Biochemist: One tryptophan stands out in the site on this target, a YlxR family protein from Schaalia canis: it sits on a helix beside an arginine, and an antibody Fv is posed against that surface. What is our footing here?

Structural biologist: Every structure and every binding outcome we discuss is computed, not measured, so whether any of these designs really binds is unknown. Residues are numbered sequentially along each chain shown.

Biochemist: Then here are the sequences.

Target: MKNPSTSLAEQGEGEGDAEGHPRVAPQRTCAGCGGKASRNTLIRVVANADLHLVVDSQRALPGRGAWVHPAPECVAGAQQRRALPRLLKLPGAAPVPSEEFWRELALAALSEAPTASTHE

Starting Fv, heavy then light: VH: EVQLQQSGAELVKPGASVKLSCTSSGFNLLPFIIQWVKQRPEEGLEWIGRIIVALEETKYDPKFQGKATITVDTSSNTAYLQLNSLTSEDTALYYCTRGPLSGYYGLGYWGQGTLVTVSA VL: DIQMTQSPASLSASVGETVTITCRASGNIRNRLSWFQQKQGKSPQLLVYSASNLADGVPSRFSGSGSGTQYSLKINSLQPEDFGTYYCQHIYSDPLTFGGGTKLEIK

In silico complex, binder last:
């Protein structure tokens, strides 16, 4: 089993063209665990105009995105590491992410997670 | 460092109630499921119930309906188990644990257990 | 409600032997099964999740397998630190019941 957590220290790829494949969905680094996944499998987070964090369920909101696996461990890791403001390059005066935001992200992760099933 | 720290041992009389606590350090409870488990001396593990923290939604084994109440206080990052109408059958070690949904990214965390002794 | 039947209830084996512990679910649990080890006087610890995935830090001599209603935990080349009690738990549907446990004694 790979150790995904140590690569989180620096994600700073923004537009994220490192993989270079035109036909494959871009890879993104999870803010919680540091593991890479296709962005189609991750939850996108953006900051709105007031610098509050928003879950972008449609992946359609403008601006820099940060990405989180739909797993409780990754939500908790992103919160503990304070990774989302850093990856979104928010200024130091930006509001601290609210408990409501974290609840919304947790609920999104629960609804998008595999149902704890393994496909057979 | 991730821990679930449980409250200290309880010595209580039959008919009383007790409220046990389980405080998380190193991770936020909000995205997780917290379970409570009973273990009588020299016996196996019995599932009491669980709470989906973000929803505050509880489910219990039928044997514990009316006996046990699980709650959470997200501001203190603490889950609780209340046991009512105590009898000698309730003498046991009670564990809190982070849910088995911890998947690929989880380490399965258990509290150290709280001994409840019901004695006349 | 799904019930877990774990066997054997107890097992003696020597260091270096291979043992297998089984759990049978009363209904299909779709690989949503965990294995735990509990050493004397300690909290249970997760060994295997989703039937076959080893938890972090668990030695590779442990392996889980199975599907549907039948699941196994195999311990190759037993070490002295492997004695204790082993439990399965399904996480398919509430209530998330445990198996009855298997006490493994090293002789």
């Amino acid at each position: 089993m790979k150790n995904p957590s140590t690569s989180l220290a620096e994600q700073g790829e923004g537009e994220g063209d490192a993989e270079g494949h035109p036909r494959v969905a871009p890879q993104r680094t999870c803010a919680g665990c540091g593991g890479k996944a296709s962005r189609n499998t991750l939850i996108r987070v953006v900051a709105n105009a007031d610098l509050h964090l928003v879950v972008d369920s449609q992946r359609a909101l403008p601006g820099r995105g940060a990405w989180v696996h739909p797993a409780p461990e990754c939500v908790a890791g992103a919160q503990q590491r304070r990774a989302l403001p850093r990856l979104l390059k928010l200024p130091g005066a930006a509001p601290v992410p609210s408990e409501e935001f974290w609840r919304e992200l947790a609920l999104a992760a629960l609804s998008e997670a595999p149902t704890a099933s393994t496909h057979e | 460092e991730v821990q679930l720290q449980q409250s200290g041992a309880e010595l209580v009389k039959p008919g009383a109630s007790v409220k046990l606590s389980c405080t998380s350090s190193g991770f936020n409870l909000l995205p997780f499921i917290i379970q409570w488990v009973k273990q009588r001396p020299e016996e196996g593990l019995e599932w009491i119930g669980r709470i989906i923290v973000a929803l505050e939604e509880t489910k219990y084994d039928p044997k514990f309906q009316g006996k046990a109440t699980i709650t959470v206080d997200t501001s203190s990052n603490t889950a609780y188990l209340q046991l009512n109408s105590l009898t000698s059958e309730d003498t046991a070690l009670y564990y809190c644990t982070r849910g088995p949904l911890s998947g690929y990214y989880g380490l399965g965390y258990w509290g150290q257990g709280t001994l409840v002794t019901v004695s006349a | 409600d799904i019930q877990m039947t774990q066997s054997p209830a107890s097992l003696s084996a020597s260091v270096g032997e291979t043992v297998t512990i089984t759990c049978r679910a009363s209904g299909n649990i779709r690989n949503r099964l965990s294995w735990f080890q509990q050493k004397q006087g300690k909290s249970p610890q997760l060994l295997v999740y989703s039937a076959s995935n080893l938890a972090d830090g668990v030695p590779s001599r442990f392996s889980g397998s199975g599907s549907g209603t039948q699941y196994s935990l195999k311990i190759n080349s037993l070490q002295p630190e492997d004695f204790g009690t082993y439990y399965c738990q399904h996480i398919y549907s509430d209530p998330l019941t445990f198996g009855g446990g298997t006490k493994l004694e090293i002789k």

Biochemist: The tryptophan is target Trp102, next to target Arg103. In the start, heavy Leu30 rests against both. Trial 1 makes two substitutions, heavy V53Y in CDR-H2 and heavy S102N in CDR-H3. What happens?

Structural biologist: Predicted binding is reduced, and the starting design remains the incumbent. Heavy Val53 only grazes target Arg103, and heavy Ser102 has no steady contact. The variant gets no reliable pose, so the contacts don't explain the loss or divide it between the two.

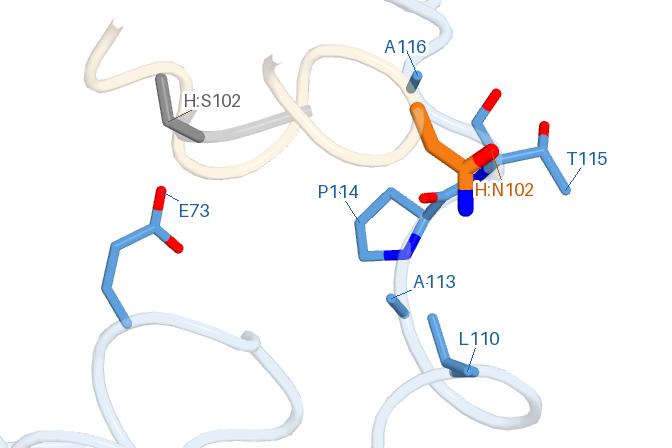
Heavy S102N laid onto the earlier pose, with the old side chain gray, the new one orange and target residues including Glu73, Leu110 and Ala113 blue. The close-ups each come from a single predicted structure, whose polar contacts are dashed; a bond that most other predictions lack is treated as absent in the text.

Biochemist: Trial 2 combines heavy F27E in CDR-H1, heavy L55G in CDR-H2 and light Y49I in the framework. Does the trio help?

Structural biologist: No, predicted binding is reduced and the incumbent stays. Of the three original residues, only heavy Leu55 has a steady contact, against target Leu107. Glycine has no side chain to replace that greasy contact, which may contribute, but the trial can't isolate it.

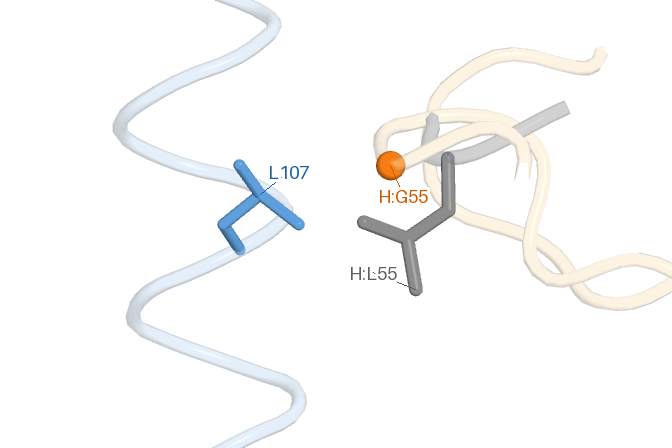
Heavy L55G beside target Leu107.

Biochemist: Trial 3 is a single substitution in CDR-H3, heavy Y105F. The tyrosine lies against target Ala71 and Glu73. What does removing its hydroxyl do?

Structural biologist: Predicted binding is improved, and this variant becomes the incumbent. Phe105 keeps both contacts and adds target Cys74, while neighboring heavy Tyr104 now touches target Pro114. A less polar ring probably suits the alanine and cysteine better.

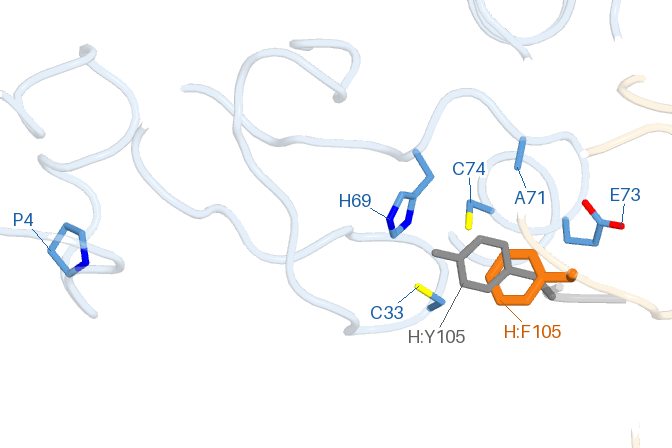
Heavy Y105F with target residues including Ala71, Glu73 and Cys74.

Biochemist: Trial 4 pairs heavy G26D in CDR-H1 with heavy A54I in CDR-H2. How does it compare?

Structural biologist: Predicted binding is sharply reduced, so the incumbent holds. Heavy Gly26 just brushes target Gln80. Heavy Ala54 does more: its backbone hydrogen-bonds to target Arg103, and the residue sits against target Leu107. Isoleucine's extra bulk may crowd that spot, though the aspartate could share the blame.

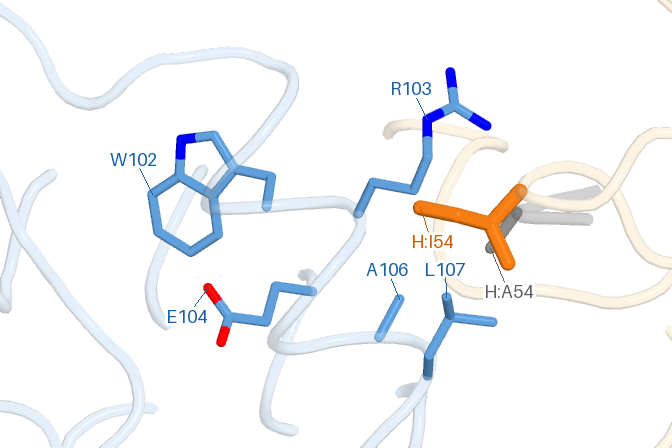
Heavy A54I laid onto the earlier pose, near target Trp102, Arg103 and Leu107.

Biochemist: Trial 5 goes the other way from trial 3, adding a hydroxyl with heavy F32Y in CDR-H1. Phe32 touches target Pro72, Glu73 and Ala76. Is the change tolerated?

Structural biologist: It isn't: predicted binding is sharply reduced, and the incumbent is unchanged. The model no longer places the binder with confidence, so the new contacts are unknown. The likely problem is the added polarity beside proline and alanine.

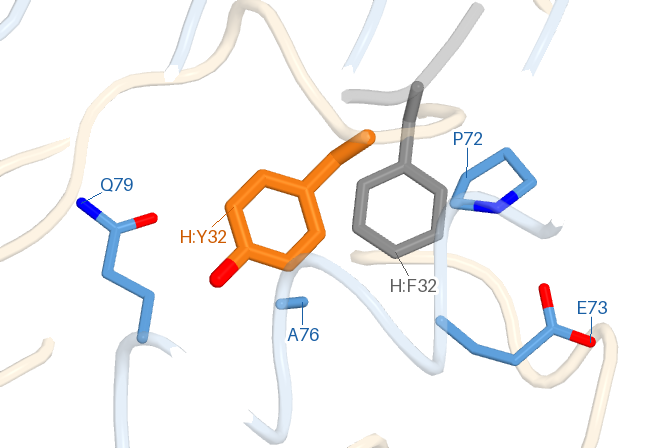
Heavy F32Y with target Pro72, Glu73, Ala76 and Gln79.

Biochemist: Trial 6 returns to CDR-H2 with heavy L55E and adds light Y92S in CDR-L3. What is the verdict?

Structural biologist: Predicted binding is sharply reduced, and the incumbent stays. Heavy Leu55 contacts target Leu107, whereas light Tyr92 merely skims target Ser117 and Thr118. Glutamate, short and acidic, is probably a poor substitute for leucine's greasy contact, but the paired change leaves that unproven.

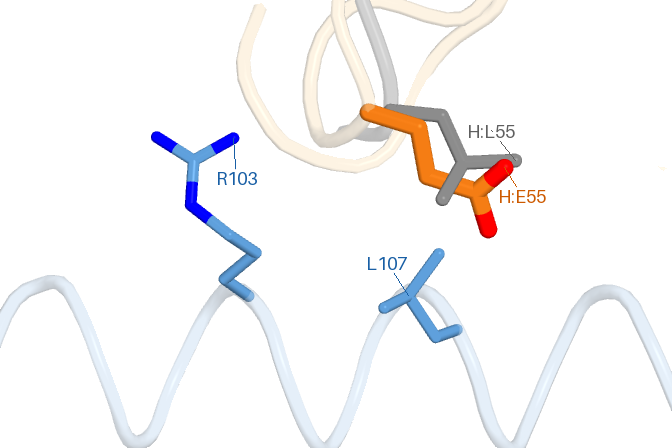
Heavy L55E laid onto the earlier pose, near target Arg103 and Leu107.

Biochemist: In trial 7, heavy P31F in CDR-H1 comes with light R32E in CDR-L1. One adds size, the other reverses a charge. Any gain?

Structural biologist: None. Predicted binding is sharply reduced, and the incumbent remains. Heavy Pro31 nestles against target Pro72, Val75, Ala76 and Ala106, where a larger phenylalanine may not fit. Light Arg32 has only slight contact with target residues 114 to 117. This trial alone can't separate the two.

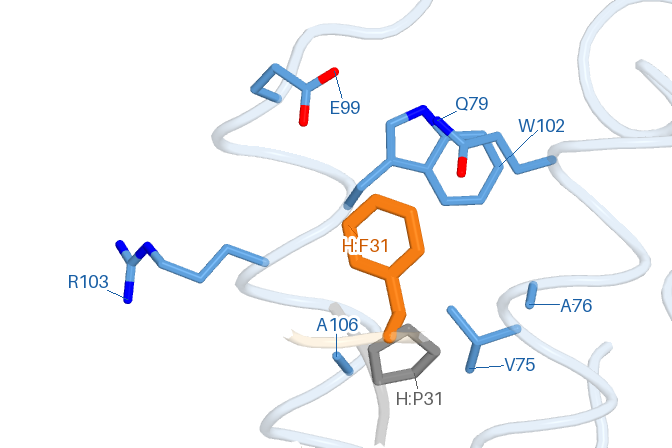
Heavy P31F with target residues including Val75, Ala76, Trp102 and Ala106.

Biochemist: Trial 8 combines heavy G26S with heavy F32L, both in CDR-H1. Can leucine stand in for the phenylalanine?

Structural biologist: Not in this pair: predicted binding is sharply reduced, and the incumbent stands. Leucine is nonpolar but lacks the aromatic ring that meets target Pro72, Glu73 and Ala76, a plausible cause. Heavy Gly26 has only a glancing contact with target Gln80, yet G26S can't be cleared.

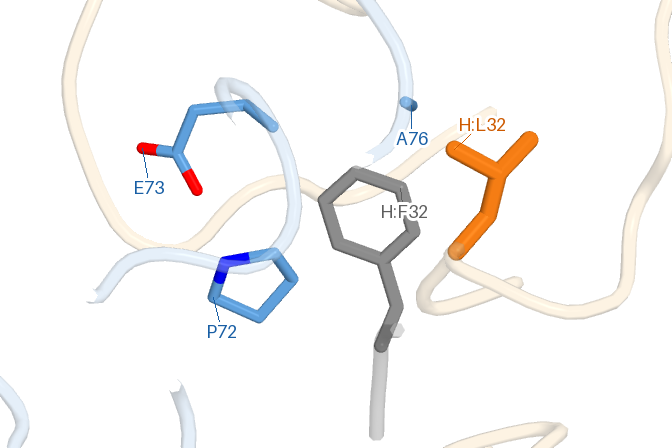
Heavy F32L with target Pro72, Glu73 and Ala76.

Biochemist: Trial 9 tests light R32E alone. Does it matter without P31F?

Structural biologist: It does. Predicted binding is reduced, though less severely than in trial 7, and the incumbent stays. Arg32 lies near a target tail that carries Glu112 and Glu120, so a negative charge is probably unwelcome there. The milder loss suggests that P31F does harm too.

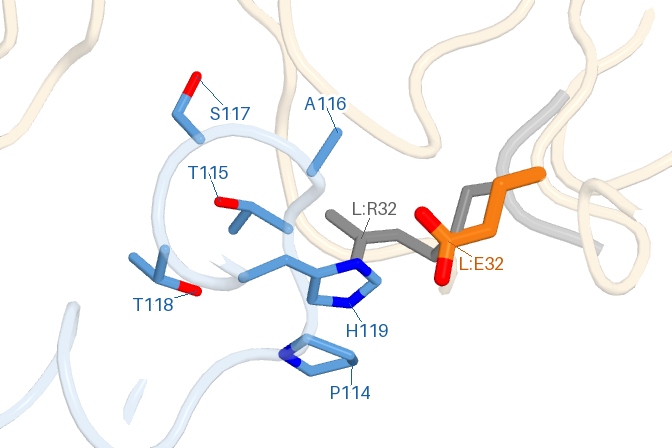
Light R32E with target residues including Pro114, Thr115 and Ala116.

Biochemist: Trial 10 changes CDR-H3 twice, with heavy G99L and heavy F105W. Does the larger ring pay off?

Structural biologist: Predicted binding is improved, and the pair becomes the incumbent. Leu99 gains contact with target Pro114, where glycine had no steady contact. Trp105 keeps target Glu73, trades Ala71 and Cys74 for Cys33, and the whole pose shifts. Heavy Ile33 now reaches target Leu110, while heavy Thr74 loses its hydrogen bond to target Glu99 and heavy Tyr104 leaves Pro114. Added nonpolar surface may help, but neither substitution earns the credit alone.

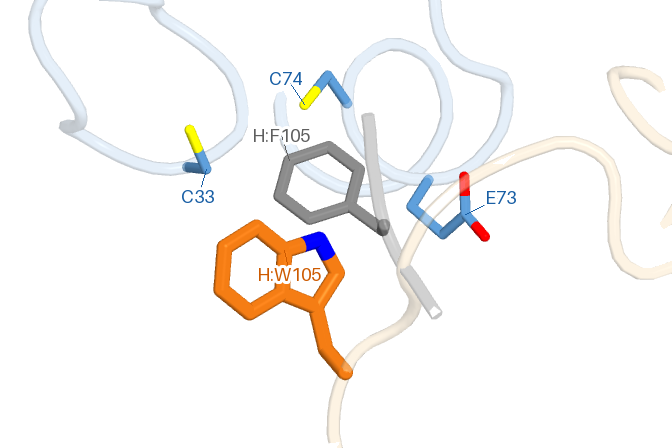
Heavy F105W, with the old binder laid onto the new pose, near target Cys33, Glu73 and Cys74.

Biochemist: Trial 11 puts an acid in CDR-H2, heavy A54E, with nothing else changed. Could it pair with target Arg103?

Structural biologist: Charge pairing sounds attractive, but predicted binding is sharply reduced and the incumbent stays. Ala54 already engages Arg103 through its backbone while resting on target Leu107. A larger side chain probably disturbs that close fit, although no dependable pose shows how.

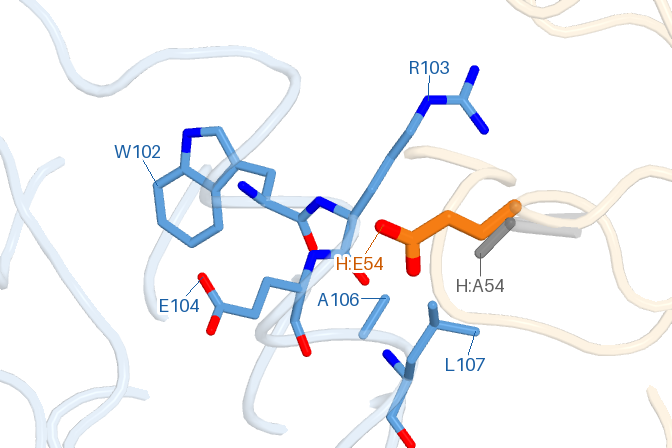
Heavy A54E laid onto the earlier pose, near target Arg103, Glu104 and Leu107.

Biochemist: Trial 12 moves one residue along, to heavy L55R. Does a positive charge work beside target Leu107?

Structural biologist: Yes, predicted binding is improved, and Arg55 joins the incumbent. It still contacts Leu107, probably because arginine's long carbon chain can replace leucine's greasy surface. Elsewhere, heavy Asn28 gains a hydrogen bond to target Gln79, and the backbone of light Tyr92 gains one to target Thr115.

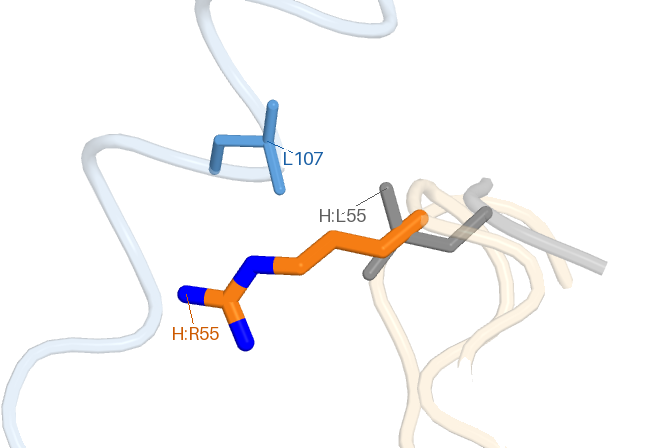
Heavy L55R beside target Leu107.

Biochemist: Trial 13 repeats light R32E, now against the incumbent carrying heavy Arg55. Is the answer the same?

Structural biologist: The direction is, but the loss is larger: predicted binding is sharply reduced, and the incumbent stays. Arg32 now contacts target Glu112 and hydrogen-bonds to its backbone. Glu32 instead hydrogen-bonds to target His119, and the pose shifts. Heavy Tyr104 gains target His69, but heavy Ile33 loses Ala113, heavy Leu99 loses Pro114 and light Tyr92 loses its backbone bond with Thr115. Light Asp94 also ends up near target Glu120, a like charge. An acid seems ill suited to this acidic stretch.

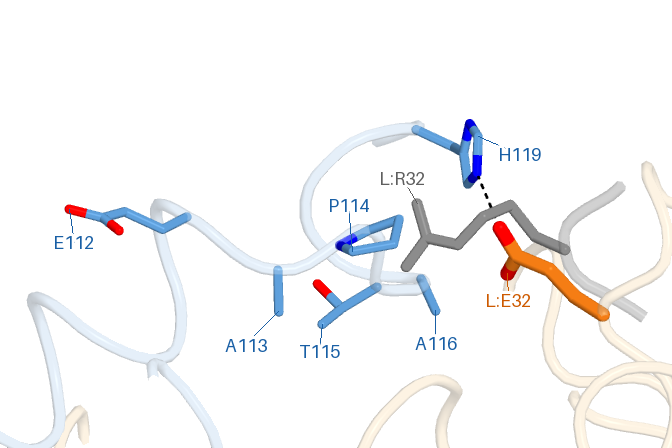
Light R32E with target residues including Glu112, Pro114 and His119.

Biochemist: Trial 14 joins heavy A54L in CDR-H2 to light S93G in CDR-L3. Is a nonpolar side chain any easier to accept at 54?

Structural biologist: Apparently not: predicted binding is sharply reduced, and the incumbent remains. Leucine, too, is bulkier than the alanine seated by target Arg103 and Leu107, which may be the trouble. Light Ser93 only skims target Pro114 and Thr115, but its change can't be excluded as a cause.

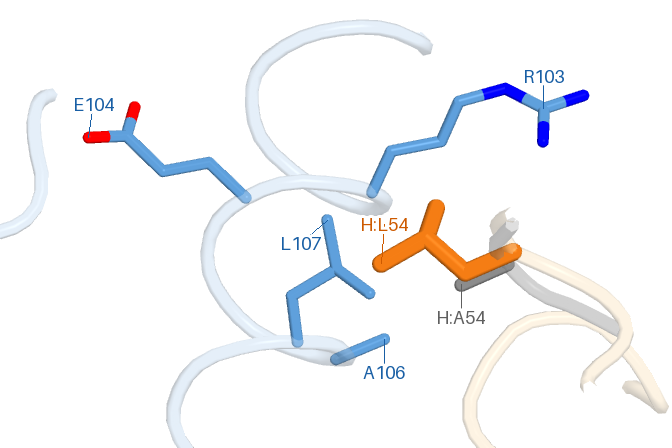
Heavy A54L laid onto the earlier pose, near target Arg103, Ala106 and Leu107.

Biochemist: Trial 15 makes three substitutions in CDR-H3: heavy Y104R, heavy W105F and heavy L107V. What do they do together?

Structural biologist: Predicted binding is improved, and the triple variant becomes the incumbent. Arg104 moves from target Glu73 to His69, while Phe105 retains Cys33 and Glu73. Heavy residue 107 has no steady target contact before or after. Heavy Phe27 gains target Ala76, Gly77 and Gln80, but heavy Asn28 loses its hydrogen bond to Gln79. The contacts don't show which substitution matters most.

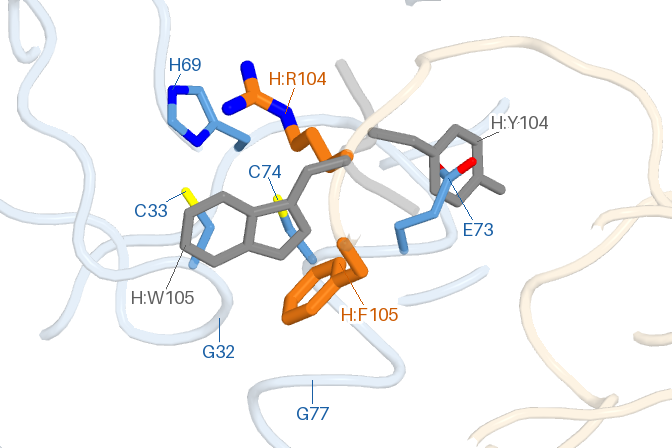
Heavy Y104R and W105F, with the old binder laid onto the new pose, near target residues including Cys33, His69 and Glu73.

Biochemist: So which design is best overall?

Structural biologist: The trial 15 variant, whose predicted binding is far better than the start's, with a confidently modelled interface. It carries heavy L55R, G99L, Y104R, Y105F and L107V.

Best design, heavy then light: VH: EVQLQQSGAELVKPGASVKLSCTSSGFNLLPFIIQWVKQRPEEGLEWIGRIIVAREETKYDPKFQGKATITVDTSSNTAYLQLNSLTSEDTALYYCTRLPLSGRFGVGYWGQGTLVTVSA VL: DIQMTQSPASLSASVGETVTITCRASGNIRNRLSWFQQKQGKSPQLLVYSASNLADGVPSRFSGSGSGTQYSLKINSLQPEDFGTYYCQHIYSDPLTFGGGTKLEIK

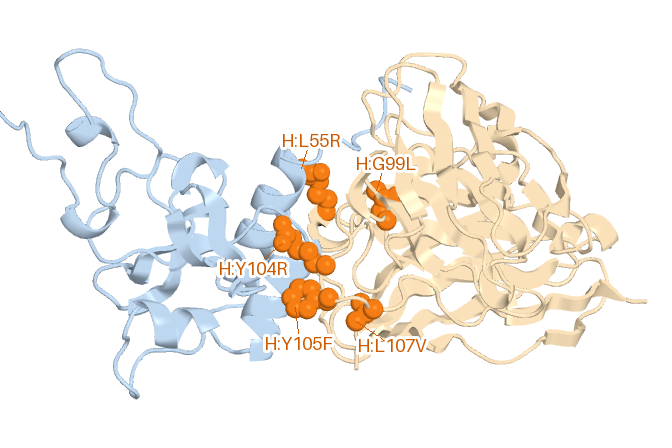
The whole final complex, with the target pale blue, the binder pale orange and the side chains that differ from the start shown as orange spheres.

Biochemist: What does this target want from a binder?

Structural biologist: The predictions favor a mostly nonpolar heavy-chain surface against the target's helices. At heavy 32 they favor phenylalanine, by target Pro72 and Ala76: tyrosine alone fails, and leucine fails in a pair. Heavy 54 should stay small beside Arg103 and Leu107. Glutamate alone is harmful there, and isoleucine and leucine fail in company. Heavy 55 wants a long side chain that keeps Leu107 covered. Arginine does this well, while glycine and glutamate appear only in losing combinations.

At heavy 105, phenylalanine beats tyrosine directly. Tryptophan also appears in an improved pair, so the choice between those two rings stays open. Leucine at heavy 99 and arginine at heavy 104 look useful, but neither is tested alone. Proline at heavy 31 seems worth keeping, with similar doubt.

On the light chain, the predictions favor arginine at 32, near the target's acidic tail, and glutamate there loses both times it is tried alone. The main things to avoid are bulk at heavy 54, added polarity at heavy 32 and negative charge at light 32.